Side-chain recognition between a minibinder and a transporter-associated domain

The surface this binder covers runs along one helix of the target and across the neighbouring loops. It offers a nonpolar patch of leucine and isoleucine, a serine and backbone groups available for hydrogen bonding, and an acidic loop. The target is a transporter-associated domain-containing protein from Chloroflexota, and the binder is a helical miniprotein of 84 residues.

Target sequence: MINEHTFQIDGSMRIEEANEEMGLSLPEGDDYETVAGLILSLLGHIPKPNEKLRYRGLKIVITEMKGLKIEKILLTREQQTATIQRVRHETEEEPKGKTTKDQKA

Starting binder: NEEEEEESEEEAMRNFRRLIRGRFRYVLEQARGEPLEEVKKVLYAIFRSIMRRFLENEKFRKLKEKMKRVVKELVDEALEELRQ

Computed backbone of the complex, before any changes:
Amino acid sequence: MINEHTFQIDGSMRIEEANEEMGLSLPEGDDYETVAGLILSLLGHIPKPNEKLRYRGLKIVITEMKGLKIEKILLTREQQTATIQRVRHETEEEPKGKTTKDQKA
Amino acid sequence: NEEEEEESEEEAMRNFRRLIRGRFRYVLEQARGEPLEEVKKVLYAIFRSIMRRFLENEKFRKLKEKMKRVVKELVDEALEELRQ
Repeated sequence: MINEHTFQIDGSMRIEEANEEMGLSLPEGDDYETVAGLILSLLGHIPKPNEKLRYRGLKIVITEMKGLKIEKILLTREQQTATIQRVRHETEEEPKGKTTKDQKA
Repeated sequence: NEEEEEESEEEAMRNFRRLIRGRFRYVLEQARGEPLEEVKKVLYAIFRSIMRRFLENEKFRKLKEKMKRVVKELVDEALEELRQ
């Protein structure tokens, strides 16, 4: 986890673990166990270092290859960033009330 | 009609086999010296990608099982060739 929108993970990380630890929504299915496996299936070819793709609101960059293996991946979330913010604001800011709704900023 | 549909399905299977064989050669070229388990994973991932593109056409969805069979055959063939 590098910053608010960007995560560096191992290609061997299981999709279930990535979703849980990083708040991602990658598809979990019988055909893929790891993030690398999903990416290979999305690409349909062996990627080159620094190759990029987009999937379901994520920008994915393959940052390191070792042979055929996707070793490291950089994920940038483009749509799902509100979760952490909500927790912080709810605890501290609490504007008062306008909780019902004028808080549309 | 049935005859036109069946000819279209046979053409789709021929195209699928040809694409898979081309990717087969591509993967084997990249796979020299790699562990067979990694090669197997890559072969299935790439072939699934190709199969998924064909199955986007609803009229070819009934070919899914045939396509799986072809993929398994070609994966087995590729792994056997690498063992030699």

All structures and outcomes here are computed predictions, unverified by measurement.

At the start, the binder's first helix sets Arg23, Tyr26 and Gln30 along target Gly44, His45 and Ile46, and the following loop brings Glu34 to target Gly67 and Leu68. The second helix shares this surface and extends to target Leu40, Ser41 and Asp31. Each trial alters the template, meaning the best design so far, and its substitutions are carried forward only if the variant improves on it.

Trial 1. Carrying A31L and I46W, the binder is predicted to bind the target much less readily. In the template, binder Ile46 lies against target Gly44 and His45, while binder Ala31 only grazes target Leu68. The variant cannot be placed reliably on the target. Contact with a glycine means close approach to the backbone, which may leave little room for tryptophan, although the two substitutions cannot be judged separately.

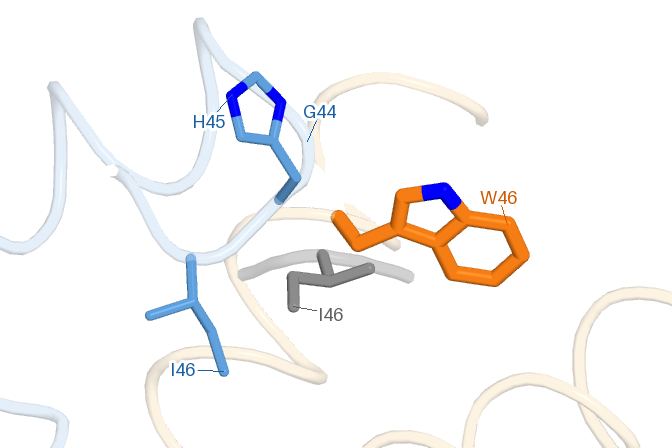
I46W overlaid on the template's pose near target Gly44, His45 and Ile46, with the old side chain gray, the new one orange and target residues blue. The close-ups each come from a single predicted structure, whose polar contacts are dashed; the text counts only contacts that most of the models share.

Trial 2. When A31E and R52N enter the template, predicted binding declines. Binder Arg52, on the second helix, forms a hydrogen bond to target Ser41, which the shorter asparagine may not reach. Glutamate at binder position 31 would also put a charge near the nonpolar target Leu68. Both explanations are inferences, since the variant has no dependable bound structure.

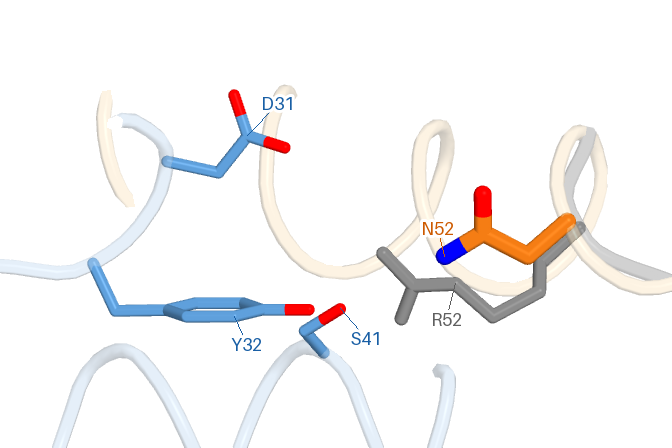
R52N overlaid on the template's pose, with target Asp31, Tyr32 and Ser41.

Trial 3. The combination of Q30R, E34M and V39L is predicted to reduce affinity relative to the template. Binder Gln30 originally rests on target Ile46, binder Glu34 meets target Gly67 and Leu68, and binder Val39 just reaches the same leucine. All three substitutions thus affect one end of the interface, but the new arrangement is too uncertain to show which does the harm.

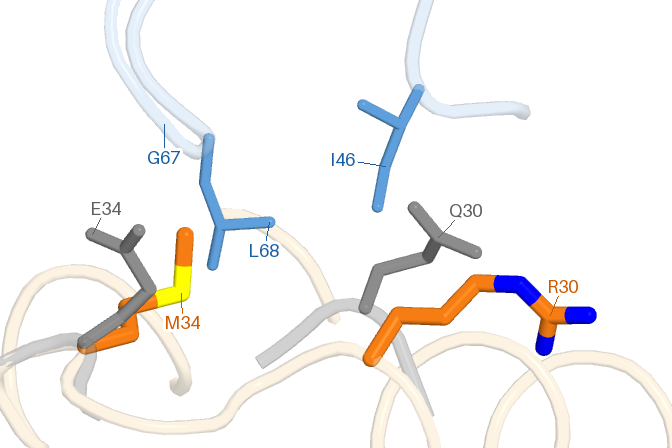
E34M and Q30R overlaid on the template's pose, with target Ile46, Gly67 and Leu68.

Trial 4. Consider R23M with V42I. Relative to the template, computed affinity is sharply lowered, and no clear binding mode emerges. Methionine cannot replace the hydrogen bond from binder Arg23 to the backbone of target Gly44. Binder Val42 already fits against target Ile46 and Leu68, so even one extra carbon may crowd it.

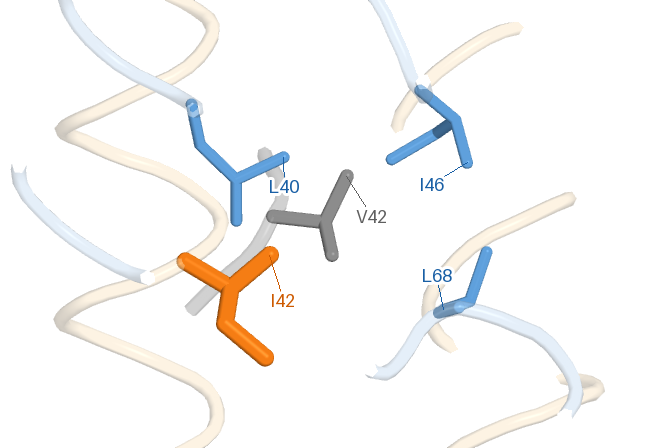
V42I with target Leu40, Ile46 and Leu68.

Trial 5. The variant with A45I and E80A shows a predicted gain in affinity. On the binder's second helix, Ala45 contacts target Leu40, whereas Ile45 covers both Leu40 and Ser41. The binder also shifts: its Arg23 gains contact with target His45, and its Val27 with target Ile46 and Leu68. In exchange, binder Tyr26 loses its hydrogen bond to the backbone of target Ile46, binder Gln30 leaves that residue, and binder Glu34 leaves target Gly67. Binder position 80, on the third helix, has no lasting target contact in either form, so fuller nonpolar packing at 45 is the likelier cause, though it is not tested alone. This variant becomes the template.

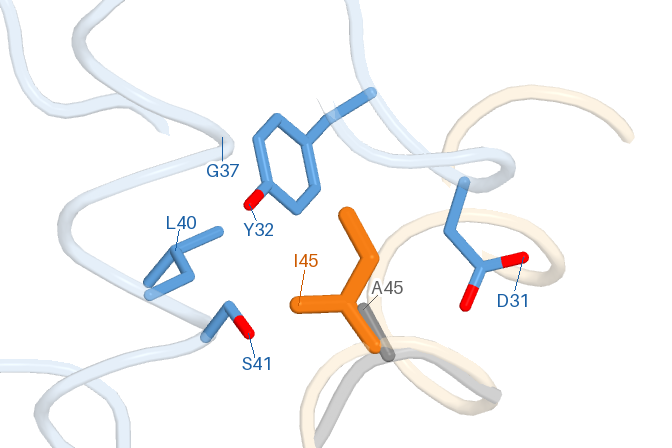
A45I, with the earlier binder overlaid on the new pose, beside target Asp31, Tyr32, Gly37, Leu40 and Ser41.

Trial 6. With R23Y, V27M and R53H in place, the modelled binder falls far short of the template. The substitutions replace binder Arg23 at target Gly44 and His45, binder Val27 at target Ile46 and Leu68, and binder Arg53, which bonds to the backbone of target Leu42 and touches target Pro95. The variant's position is unresolved. A lost hydrogen bond and crowding along the first helix are plausible causes.

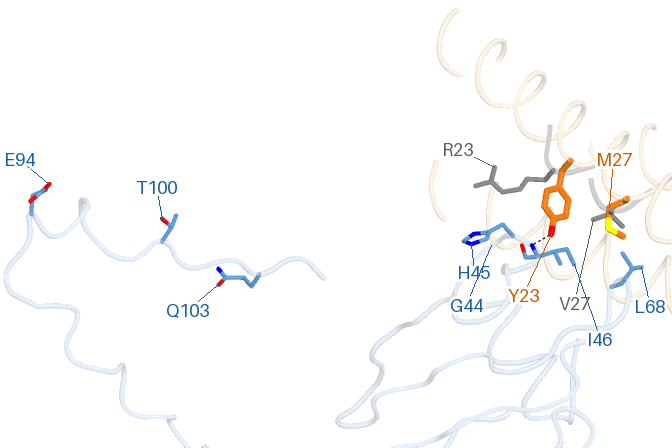
R23Y and V27M with target residues including Gly44, His45, Ile46 and Leu68.

Trial 7. Given V42F, I45T and R53N, the binder is expected to bind much less readily. Binder Val42 and Ile45 both lean on target Leu40 in the template, and binder Arg53 reaches the backbone of target Leu42. No trustworthy complex results. Phenylalanine may overfill one part of the nonpolar contact while the smaller, polar threonine underfills another.

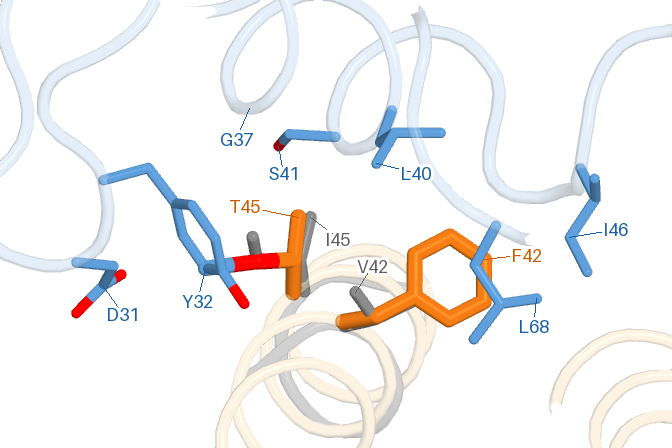
I45T and V42F with target residues including Leu40, Ser41, Ile46 and Leu68.

Trial 8. When R25I and I46E are introduced, predicted binding declines steeply. Binder Arg25 makes no persistent target contact, but binder Ile46 now spans target Gly44, His45 and Ile46. The variant's contacts cannot be assigned, but burying a carboxylate here would probably strip it of water without adequate compensation.

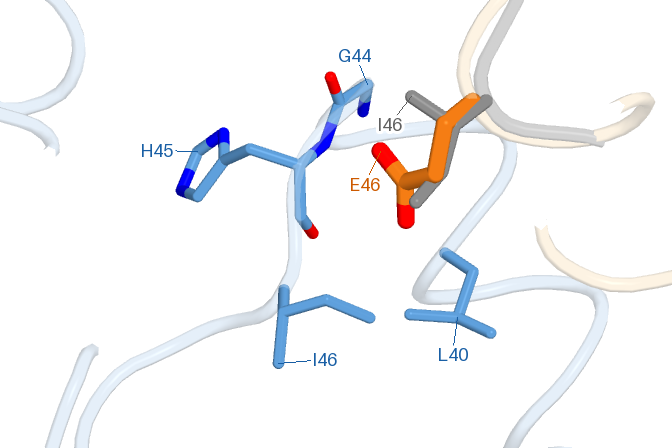
I46E overlaid on the template's pose, with target Leu40, Gly44, His45 and Ile46.

Trial 9. V42F with R52Q is predicted to reduce affinity greatly, leaving the binder without a well-defined placement. In this template, binder Arg52 only brushes target Ser41, whereas binder Val42 sits against target Leu40. Suspicion therefore falls on the bulky phenylalanine, as in trial 7, though neither trial isolates it.

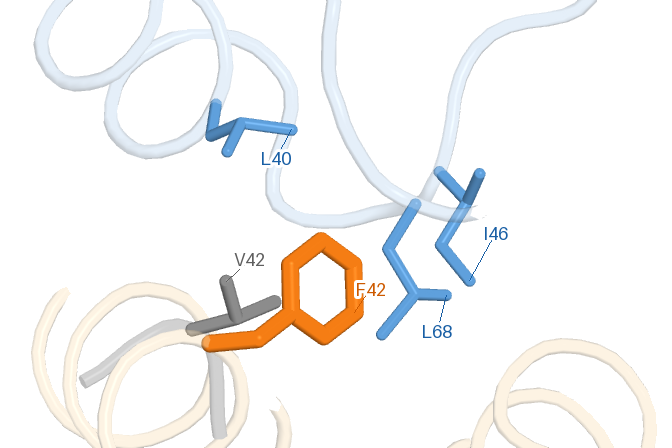
V42F with target Leu40, Ile46 and Leu68.

Trial 10. Consider V42S, R52W and R53P. Computed affinity is far lower than the template's, and the bound geometry is uncertain. Serine offers target Leu40 less nonpolar surface than valine, and tryptophan adds bulk near target Ser41. Proline cannot make the arginine's hydrogen bond to target Leu42 and, perhaps more seriously, may distort the binder's second helix.

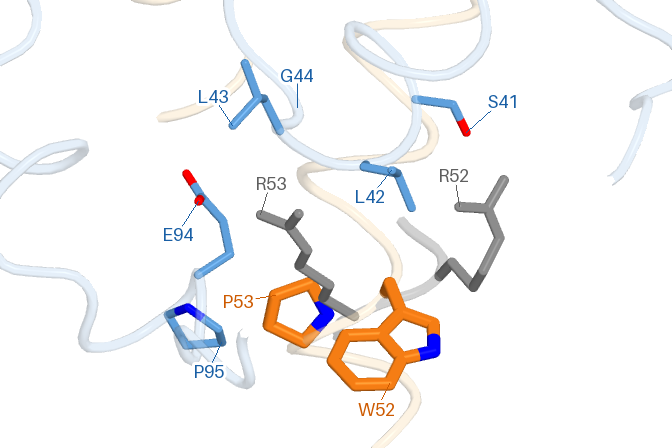
R53P and R52W overlaid on the template's pose, with target residues including Ser41, Leu42, Leu43 and Pro95.

Trial 11. The variant with N15E, Q30L and R53Q shows a computed gain in affinity. Binder Gln30 contacts target Gly67 and Leu68; Leu30 keeps both and adds target Ile46, plausibly a better match for this nonpolar patch. Binder Gln53 gives up the arginine's hydrogen bond and its contact with target Pro95, merely skimming target Leu42 and Leu43, while binder Arg52 regains its hydrogen bond to target Ser41. Binder position 15 has no regular target contact before or after. The credit cannot be divided, but the Arg53 contacts appear dispensable here. All three substitutions pass into the template.

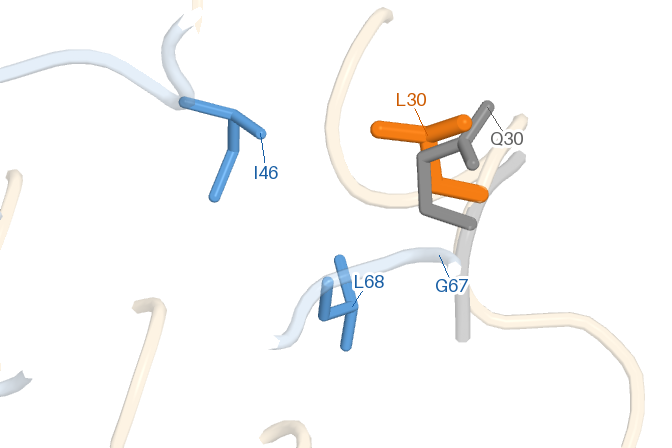
Q30L with target Ile46, Gly67 and Leu68.

Trial 12. With V39W and V42I in place, the binder is predicted to underperform the template by a wide margin. Binder Trp39, like the valine before it, hardly reaches target Leu68. Binder Ile42 keeps target Leu40 and adds Leu68, while binder Ile45 loses a contact with target Asp31. These modest changes do not explain so large a loss, although V42I also accompanies one in trial 4.

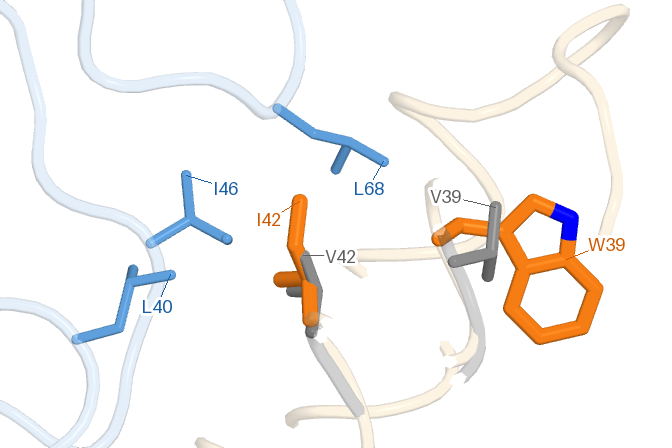
V42I and V39W with target Leu40, Ile46 and Leu68.

Trial 13. Bearing Y44R and K64E, the binder is expected to bind the target more readily. Binder Tyr44 has no stable partner on the target, but Arg44 lies against target Asp31, which binder Ile45 ceases to touch. A second positive side chain near binder Arg48 may suit this acidic loop, although no new salt bridge is seen. Binder position 64, on the third helix, makes no sustained target contact, but an indirect contribution remains possible. Both substitutions join the template.

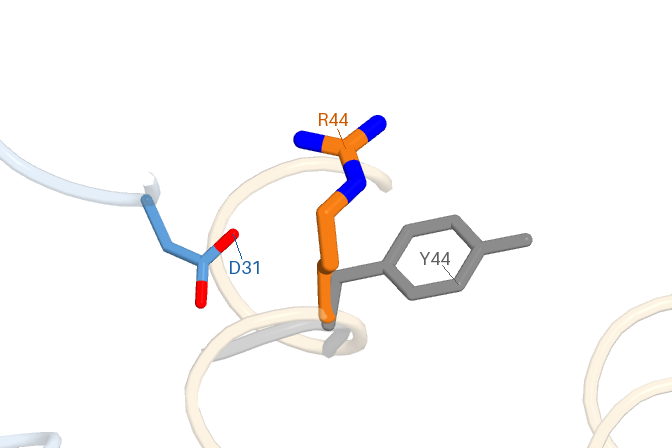
Y44R with target Asp31.

Trial 14. When L30Y, A31E and I45L are introduced, modelled binding declines severely, and no convincing complex forms. In the template, binder Leu30 covers target Ile46, Gly67 and Leu68, and binder Ile45 covers target Leu40 and Ser41. Tyrosine may be too large for the first site and leucine branched unsuitably for the second, while binder Glu31 would again bring charge near target Leu68.

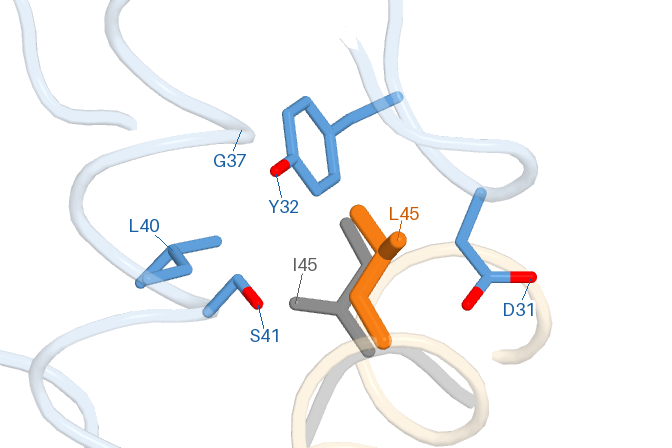
I45L overlaid on the template's pose, with target Asp31, Tyr32, Gly37, Leu40 and Ser41.

Trial 15. L30M with I45Q is predicted to reduce affinity far below the template's. The same two packing sites receive flexible side chains, and glutamine would present a polar amide to target Leu40. The new contacts cannot be determined, but together with trial 14 the result suggests that shape matters as well as hydrophobicity at one or both sites.

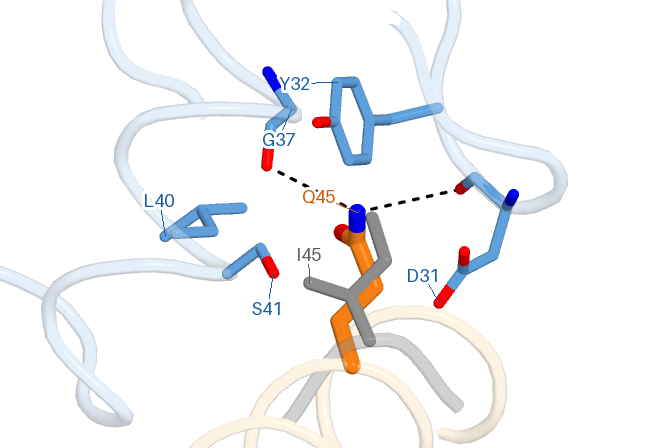
I45Q with target Asp31, Tyr32, Gly37, Leu40 and Ser41.

Trial 16. Consider Y26F, E34L and R48Y. Predicted affinity is greatly lowered. Binder Phe26 preserves the tyrosine's contact with target Ile46. Binder Leu34 stays on target Leu68 but lacks the salt bridge that Glu34 makes to target Lys69 in this template. Binder Tyr48 scarcely meets target Asp31, the salt-bridge partner of Arg48. Elsewhere, binder Ile45 regains target Asp31 and binder Leu30 loses target Ile46. The removal of two charge pairs is the most plausible explanation.

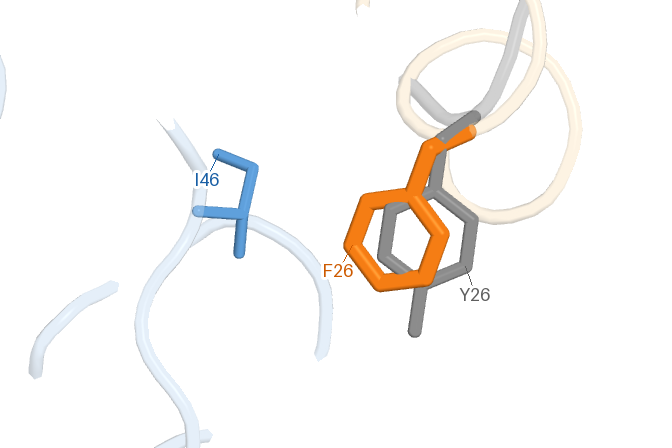
Y26F, with the earlier binder overlaid on the new pose, beside target Ile46.

Trial 17. With V27Y, I46F and R48K in place, the modelled binder fares far worse than the template. Binder Tyr27 retains target Ile46 and Leu68, binder Phe46 adds target Leu40 to the isoleucine's contacts, and binder Lys48 keeps the salt bridge to target Asp31. The binder shifts, so that its Gln53 bonds to the backbones of target Leu42 and Leu43 and its Leu30 leaves target Gly67. The contacts alone do not account for the loss; the two rings may force a poorer fit.

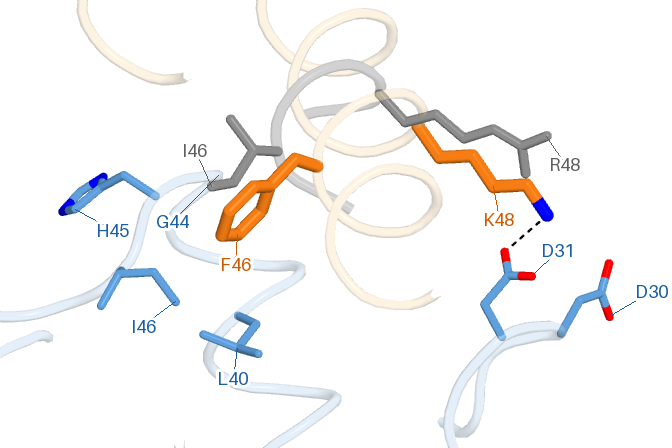
I46F and R48K, with the earlier binder overlaid on the new pose, beside target Asp30, Asp31, Leu40, Gly44, His45 and Ile46.

The best design is the template from trial 13, which carries N15E, Q30L, Y44R, A45I, R53Q, K64E and E80A. It is predicted to bind far better than the starting design, and its interface is modelled with confidence.

Final binder: NEEEEEESEEEAMREFRRLIRGRFRYVLELARGEPLEEVKKVLRIIFRSIMRQFLENEKFRKLEEKMKRVVKELVDEALAELRQ

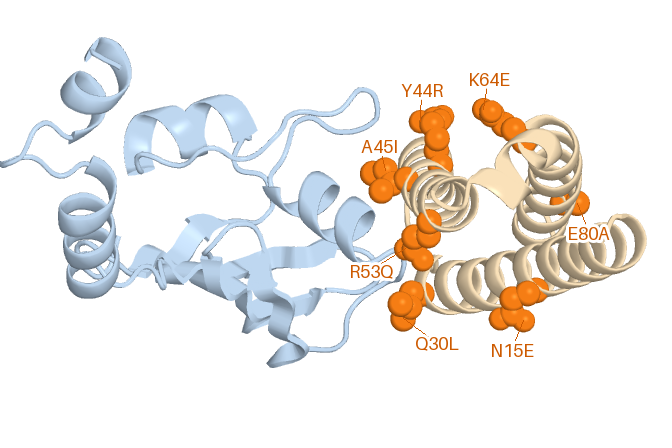
The final complex, with the target pale blue, the binder pale orange and the side chains that differ from the start as orange spheres.

For this target, the predictions favor branched aliphatic side chains on the nonpolar patch: binder Val27 and Leu30 over target Ile46 and Leu68, binder Ile45 over target Leu40 and Ser41, and binder Ile46 along target Gly44 to Ile46, with valine retained at binder position 42. Around these they favor complementary charges, with binder Arg44 and Arg48 at target Asp31 and binder Glu34 at target Lys69. Hydrogen bonds complete the interface, from binder Arg23 to the backbone of target Gly44 and from binder Ser49 and Arg52 to target Ser41.

Binder Tyr26 keeps its ring against target Ile46, but the predictions disfavor new aromatic residues at binder positions 27, 30, 42 and 46, polar residues at 42, 45 and 46, loss of the salt bridges, and proline in the second helix. Because every trial combines substitutions, these preferences are inferred from patterns across variants.